Side-chain replacements in a minibinder against a PKD domain-containing protein

The target was a PKD domain-containing protein from Cytophagales.

Target sequence: MYKRAIYLLVLLATMACEPFDLTKKTFLTCAKPAAGIGYTVGRLDVTFFLENPQGDIGAVGWDPGDGSGKSRVGTRVTYNYSKAGTYTVTLTLANACDDNFTTTKQITVSN

Starting minibinder: DLNKEIISKLEEIQGFIEMAIYLIKKEVRKRIKNLSGKEAEELEQTASIIINILEKILKEIDKIKEYLQ

Co-folded model of the target and the binder:
């Protein structure tokens, strides 16, 4: 009887030790965010992603530069351009400490 | 192709989850500045658990995307 109870306690301890990161998160301080604009082109579809990301990055915003006013959010996004052209893409990063980072890149999109 | 469309939707979902984590961190930081040590610790612990759950979901989505590629 006691051996089964000990076994159940060990099982519960191992389930509590699942790959669940119990490390306390840091909330008061941040390292400043930075990244480059990475992209791949598939005709009029362009996938944007962060190159060499640095620091604490929380919010990631992309402006495709086509005048649509449509921003995309996330570390990896795919955008469909309506026509071929040269576009200035803007990447904006923010973290929970209100640090911001902005960079731009010209890309050529062809059909 | 259907797999590329699914991957694109999964990436959109990941973006929303990343935004949620960011907003949680902002709110916790705002609140703990004015809390006692015990109250701050309790809030940070609860927030950390929620963030860890969301980060696990992001990783599971990555596994699905890998499977579809």
């Amino acid at each position: 009887m006691y051996k089964r109870a000990i076994y159940l306690l060990v099982l519960l301890a191992t389930m509590a030790c699942e790959p669940f990161d119990l490390t306390k998160k840091t909330f008061l301080t941040c390292a400043k965010p930075a990244a480059g604009i990475g992209y791949t082109v598939g005709r009029l579809d362009v996938t944007f992603f962060l190159e060499n990301p640095q620091g604490d990055i929380g919010a990631v915003g992309w402006d495709p530069g086509d005048g649509s006013g449509k921003s995309r959010v996330g570390t990896r996004v795919t955008y469909n351009y309506s026509k071929a052209g040269t576009y200035t893409v803007t990447l904006t990063l923010a973290n929970a400490c209100d640090d911001n980072f902005t960079t731009t890149k010209q890309i050529t999109v062809s059909n | 192709d259907l797999n590329k469309e699914i991957i694109s939707k999964l990436e959109e979902i990941q973006g929303f989850i990343e935004m949620a984590i960011y907003l949680i961190k902002k709110e916790v930081r705002k609140r703990i500045k004015n809390l006692s040590g015990k109250e701050a610790e309790e809030l940070e612990q609860t927030a950390s658990i929620i963030i860890n759950i969301l980060e696990k979901i992001l990783k599971e989505i990555d596994k699905i995307k890998e499977y579809l590629q």

All structures and effects on binding described here came from computation, not from measurement.

Step 1. What Glu44Asp did to predicted binding, relative to the starting design, was reduce it. On the binder's second helix, both acids lay against target Phe27, but with the shorter aspartate, binder Ala47 left that ring and binder Arg29 lost its hydrogen bond to the backbone of target Leu28. The extra methylene of glutamate may have helped seat the ring. The starting sequence remained the working design.

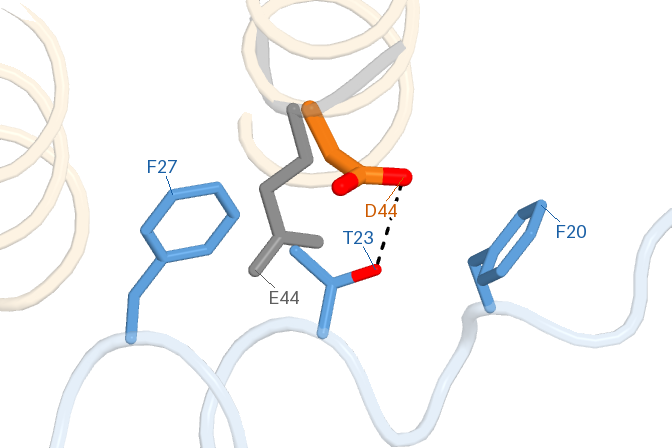
Glu44Asp near target Phe20, Thr23 and Phe27, with the old binder laid onto the new pose, the old side chain gray, the new one orange and target residues blue. These views use one predicted model apiece and draw its polar contacts as dashes; the text goes by what most predictions agree on, which may be fewer bonds.

Step 2. Ile53Val, placed in the working design, seemed inconsequential for predicted binding. The isoleucine, on the second helix, had no consistent partner, whereas valine met target Phe20. Binder Ile32 also reached target Phe27, while binder Arg29 lost its backbone hydrogen bond to target Leu28. Gains and losses may have cancelled, and the replacement was not kept.

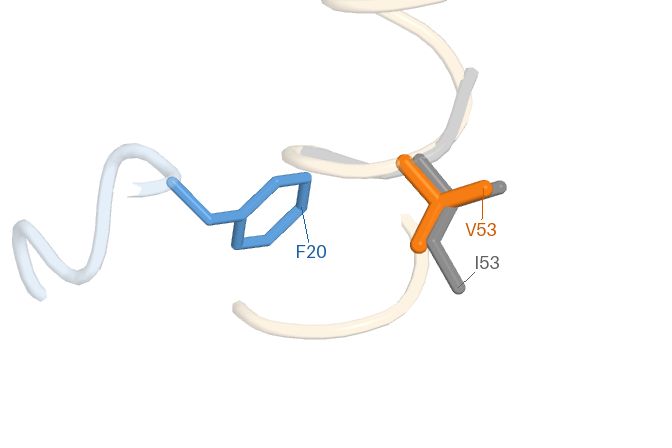
Ile53Val beside target Phe20.

Step 3. Grafting Tyr22Phe + Glu44Lys onto the working design loosened its modelled grip. On the first helix, Tyr22 had covered target Gly58, Ala59, Ala94, Asn95 and Ala96, and phenylalanine held all but Ala96. Lys44 still leaned on target Phe27, but binder Arg29 let go of target Leu28 altogether. Either the missing hydroxyl or the reversed charge could have been responsible, and both replacements were dropped.

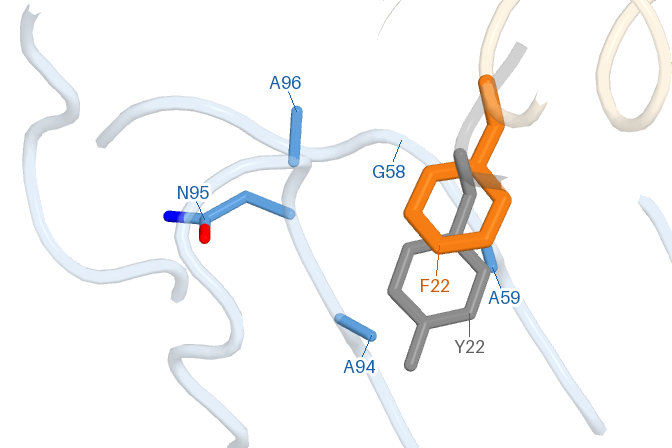
Tyr22Phe with target Gly58, Ala59, Ala94, Asn95 and Ala96.

Step 4. The Glu11Tyr replacement compromised predicted affinity. Glu11, on the first helix, had both rested against target Arg76 and formed a salt bridge with it. Tyrosine preserved the packing but had no charge to offer, and binder Glu18, two turns along, lost its hydrogen bonds and packing with target Thr75. A ring was apparently poor compensation for these polar interactions, and the glutamate stayed.

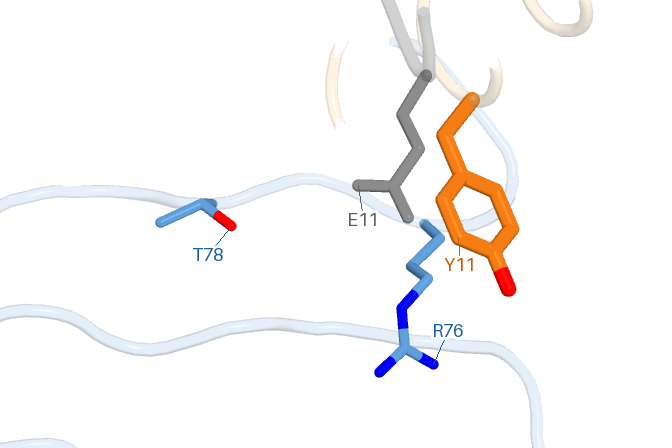
Glu11Tyr with target Arg76 and Thr78.

Step 5. What Ser8Val did to computed binding was improve it. The serine, early in the first helix, had only grazed target Thr78, whereas valine packed against this strand residue, plausibly because its branched hydrocarbon suited the threonine's methyl group. Farther off, binder Ile51 gained contact with target Lys25. Val8 became part of the working design.

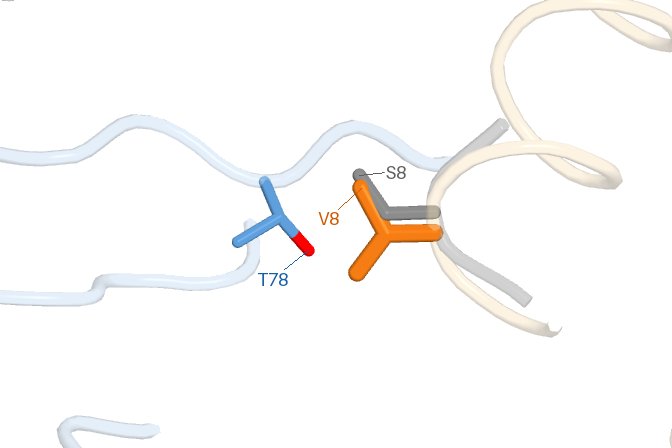
Ser8Val beside target Thr78.

Step 6. In the working design, Glu11Ile appeared strongly unfavorable to predicted binding. Like tyrosine, isoleucine touched target Arg76 without pairing with its charge. Binder Val8 also came away from target Thr78, and binder Arg29 lost its hydrogen bond to target Leu28. This suggested that position 11 needed more than nonpolar contact, and the replacement was discarded.

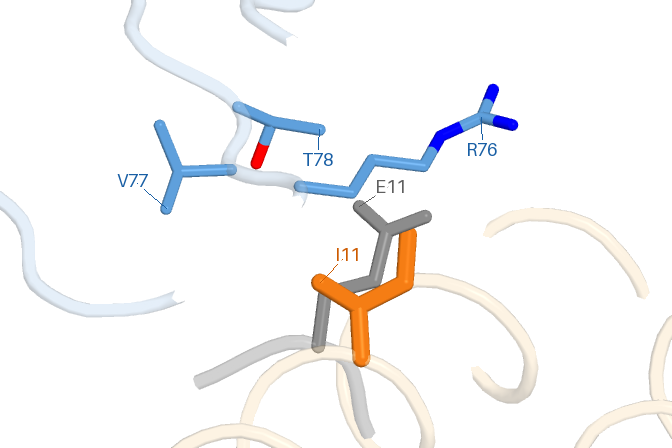
Glu11Ile with target Arg76, Val77 and Thr78.

Step 7. Introducing Val8Glu + Tyr22Phe was predicted to loosen the working design's hold on the target. Glu8 still lay against target Thr78, and Phe22 kept the tyrosine's contacts with target Gly58, Ala59, Asn95 and Ala96, so the contacts did not explain the decline. Tyr22Phe had now figured in two setbacks, though never alone. Neither replacement went forward.

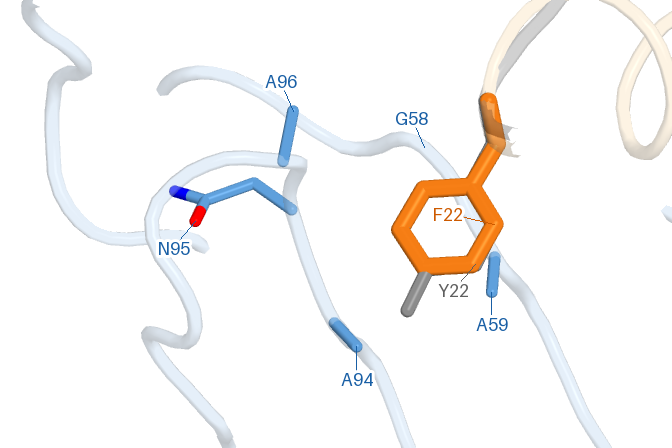
Tyr22Phe with target Gly58, Ala59 and Ala94 to Ala96, the old binder superposed on the new pose.

Step 8. The Lys56Phe + Glu60Gln pair boosted expected affinity. Neither original residue, both on the second helix, had engaged the target steadily. Phe56 now met target Phe20, while Gln60 remained without a partner. Contact between two aromatic rings, which buries nonpolar surface, was an attractive explanation, but its effect could not be separated from that of removing the two charges. Both replacements entered the working design.

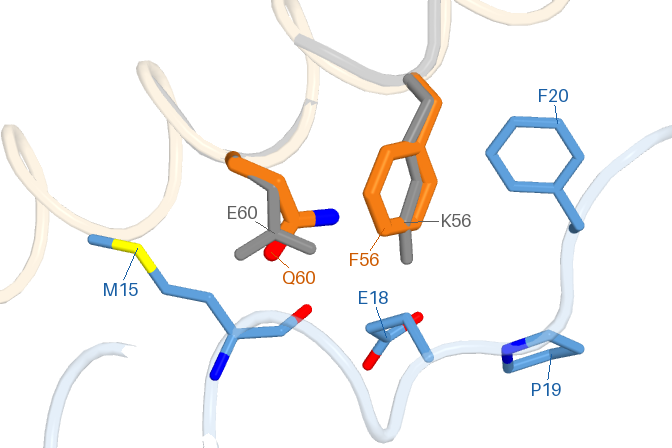
Lys56Phe + Glu60Gln with target Met15, Glu18, Pro19 and Phe20, the old binder superposed on the new pose.

Step 9. The effect of Arg29Ile + Ile32Val on modelled binding was to reduce it. Late in the first helix, Arg29 had stretched across target Phe27, Leu28 and Cys97 and hydrogen-bonded to the Leu28 backbone. Isoleucine reached only target Phe27 and Ala96, and shortening binder Ile32 removed its own contact with target Leu28. Packing gained elsewhere, including binder Met19 on target Ala59, apparently could not make up for uncovering that loop. The pair was set aside.

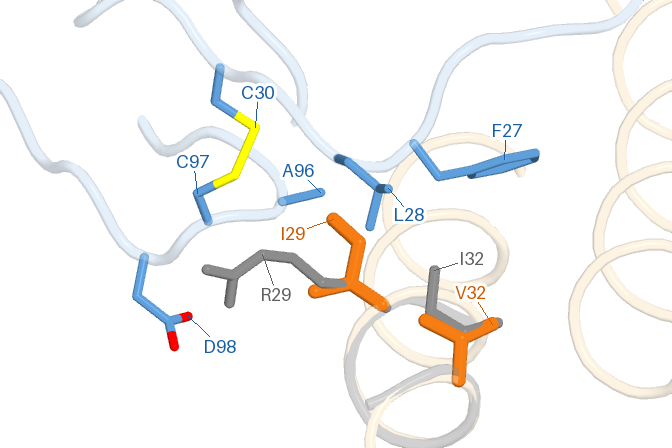
Arg29Ile + Ile32Val with target Phe27, Leu28, Cys30 and Ala96 to Asp98.

Step 10. Gln45Glu seemed to matter little to the working design's predicted binding. On the second helix, glutamine and glutamate alike only brushed target Lys24. An acid near a lysine can form a salt bridge, but none appeared here, and Gln45 was retained.

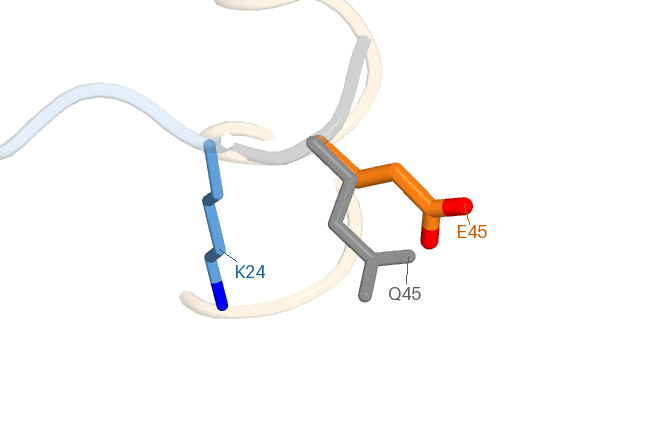
Gln45Glu beside target Lys24.

Step 11. Grafting Ile32Leu + Phe56Tyr onto the working design left its computed grip about the same. Leu32 kept the contact with target Leu28 and added target Phe27, while Tyr56 lay on target Phe20 as phenylalanine had. Binder Glu44 gained packing and a salt bridge with target Lys24. Both replacements conserved the character of the side chain, which probably explained their being tolerated, but the extra contacts brought no clear benefit and neither was adopted.

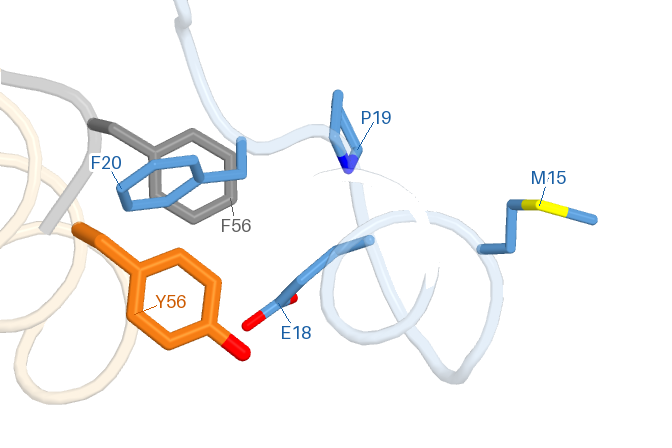
Phe56Tyr with target Met15, Glu18, Pro19 and Phe20.

Step 12. The Glu11Trp + Lys33Phe pair severely compromised predicted affinity. Tryptophan spread over target Thr47, Arg76 and Thr78, and Phe33, on the first helix, settled against target Leu28, which the lysine had hardly reached. Yet the salt bridge to target Arg76 was gone, and binder Glu18 again lost all its interactions with target Thr75. The resemblance to step 4 pointed toward position 11, although Phe33 could not be cleared. Both were rejected.

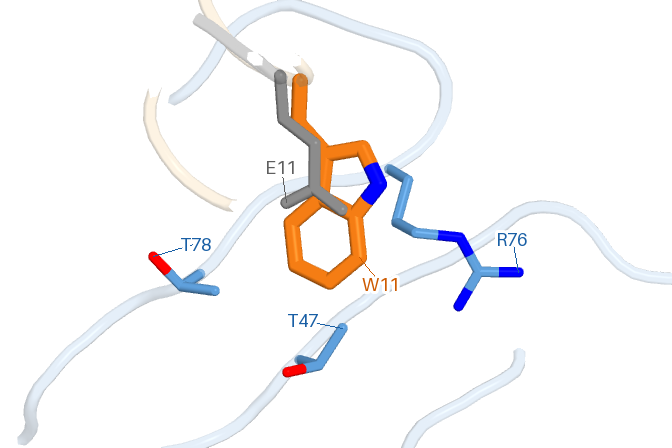
Glu11Trp with target Thr47, Arg76 and Thr78.

Step 13. What Ala47Met did to modelled binding was essentially nothing. The alanine, on the second helix, had sat against target Phe27, whereas the longer methionine only skimmed the ring, so added bulk did not mean closer packing. Binder Glu44 gained a salt bridge with target Lys24, perhaps offsetting that loss. The working design kept Ala47.

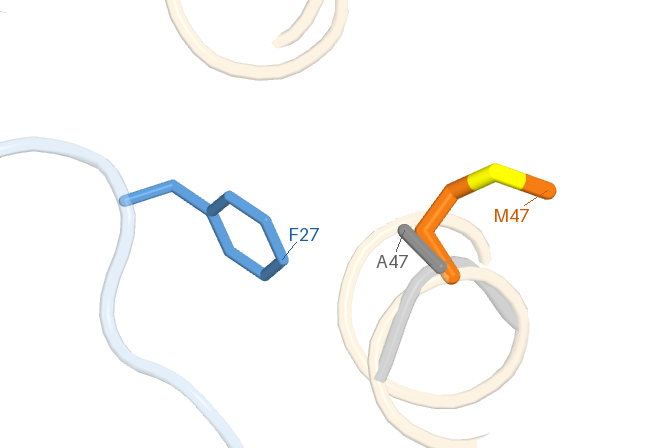
Ala47Met beside target Phe27.

Step 14. Glu18Gln, placed in the working design, appeared highly unfavorable to computed binding. From the middle of the first helix, Glu18 had packed against target Thr75 and hydrogen-bonded to both its backbone and its side chain. Glutamine scarcely made contact. Binder Val8 also left target Thr78, and binder Arg29 lost its hydrogen bond to target Leu28. Since the two side chains are nearly the same size, the likely requirement was the charged carboxylate, with both oxygens able to accept hydrogen bonds. Glu18 stayed.

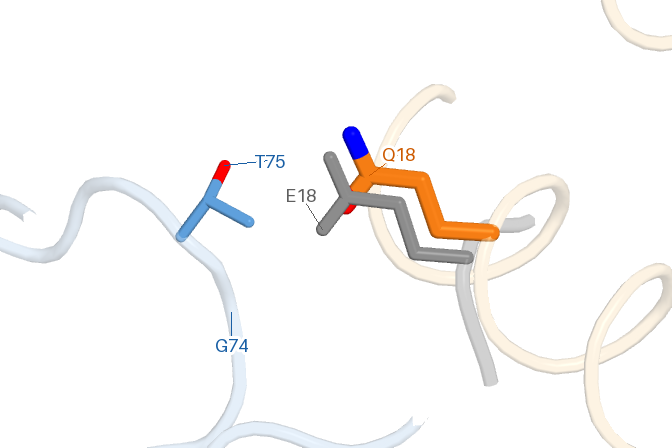
Glu18Gln with target Gly74 and Thr75.

Step 15. Adding Phe16Ser + Lys65Ile improved the working design's predicted grip. Lys65, near the end of the second helix, had held a positive charge close to target Arg76, and isoleucine packed against that arginine instead. Binder Glu11 gained contact with target Val77 and a hydrogen bond to the backbone of target Thr78. Position 16, on the first helix, had no lasting target contact in either form. Relief of charge repulsion was the likeliest reading, though neither replacement was tried alone. Both were carried forward.

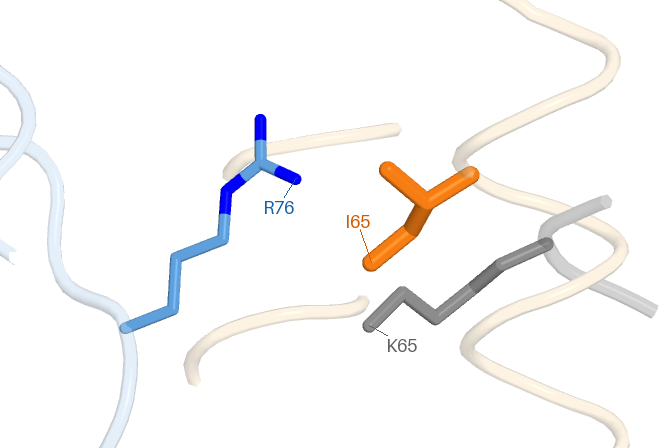
Lys65Ile beside target Arg76.

Step 16. The Gln45Glu replacement, repeated in the new working design, left expected affinity about where it was. The glutamine had no steady partner here, and glutamate made only glancing contact with target Lys24, while binder Glu41 lost its salt bridge to that lysine. Another acid seemed redundant in this neighborhood, and it was not kept.

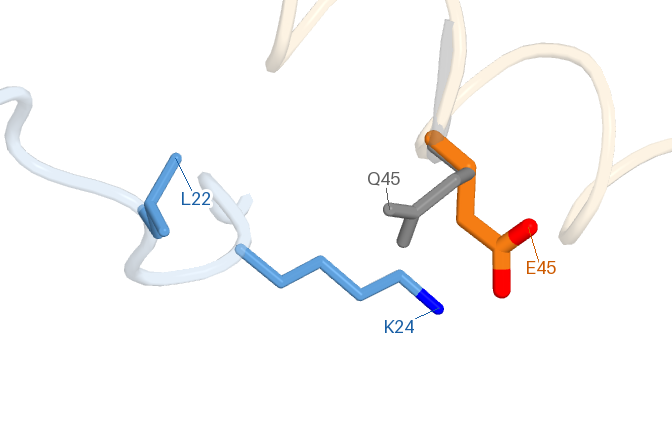
Gln45Glu with target Leu22 and Lys24.

Step 17. Relative to the working design, Ala20Ser did essentially nothing to predicted binding. Neither side chain at this first-helix position engaged the target consistently, so the added hydroxyl presumably had nothing to offer the interface. The alanine remained.

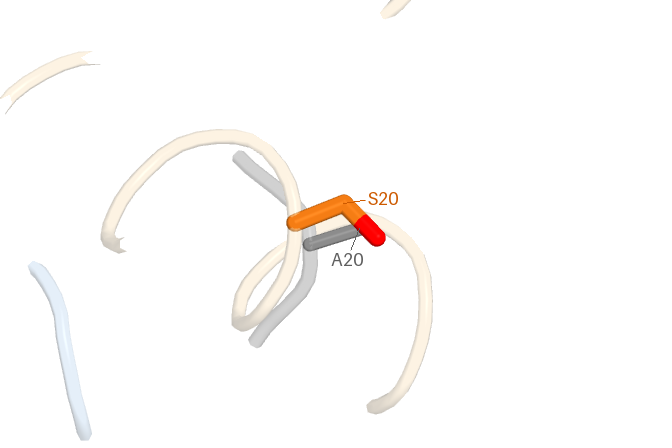
Ala20Ser, with no target residue near enough to be drawn.

The best design overall was the one reached in step 15, carrying Ser8Val + Phe16Ser + Lys56Phe + Glu60Gln + Lys65Ile. Its predicted binding was far better than that of the start, and its interface was modelled with confidence.

Final minibinder: DLNKEIIVKLEEIQGSIEMAIYLIKKEVRKRIKNLSGKEAEELEQTASIIINILEFILKQIDKIIEYLQ

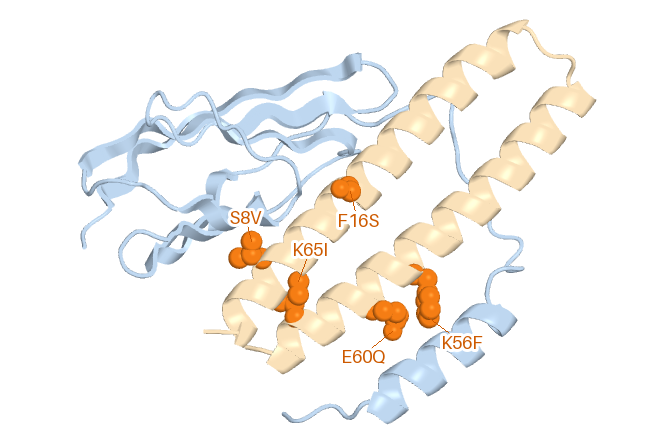
The whole final complex, with the target pale blue, the binder pale orange and the side chains that differ from the start as orange spheres.

What the predictions favored most clearly against this target was a pair of glutamates on the binder's first helix. Glu18 hydrogen-bonded to target Thr75, and even glutamine was a poor substitute. Glu11 began in a salt bridge with target Arg76, and in the final model instead lay along target Arg76 and Val77 and hydrogen-bonded to target Thr78. Every variant with an aromatic or aliphatic residue there fared worse. Nearby, branched nonpolar side chains were favored: valine at binder position 8 against target Thr78 and, as part of a pair, isoleucine at 65 against target Arg76.

The favored designs also kept binder Tyr22 over target Gly58, Ala59, Asn95 and Ala96, and the long Arg29 and nonpolar Ile32 against target Leu28, though these were only varied in pairs and leucine was tolerated at 32. Binder Lys25, Val28, Arg29, Glu44, Ala47 and Ile51 surrounded target Phe27. Binder Glu41, Glu44 and Glu55 answered the charges of target Lys24 and Lys25, binder Ser48 and Asn52 hydrogen-bonded to the same loop, and binder Lys26 paired with target Asp98. An aromatic residue at binder position 56 accompanied one gain, but its contact with target Phe20 was not a steady feature of the final model, making it a less certain preference.

The predictions argued against trading either first-helix carboxylate for more packing, against shortening the side chains that reached target Phe27 and Leu28, and probably against placing a positive charge beside target Arg76. Extra bulk at binder position 47 and another acid at 45 offered no predicted advantage.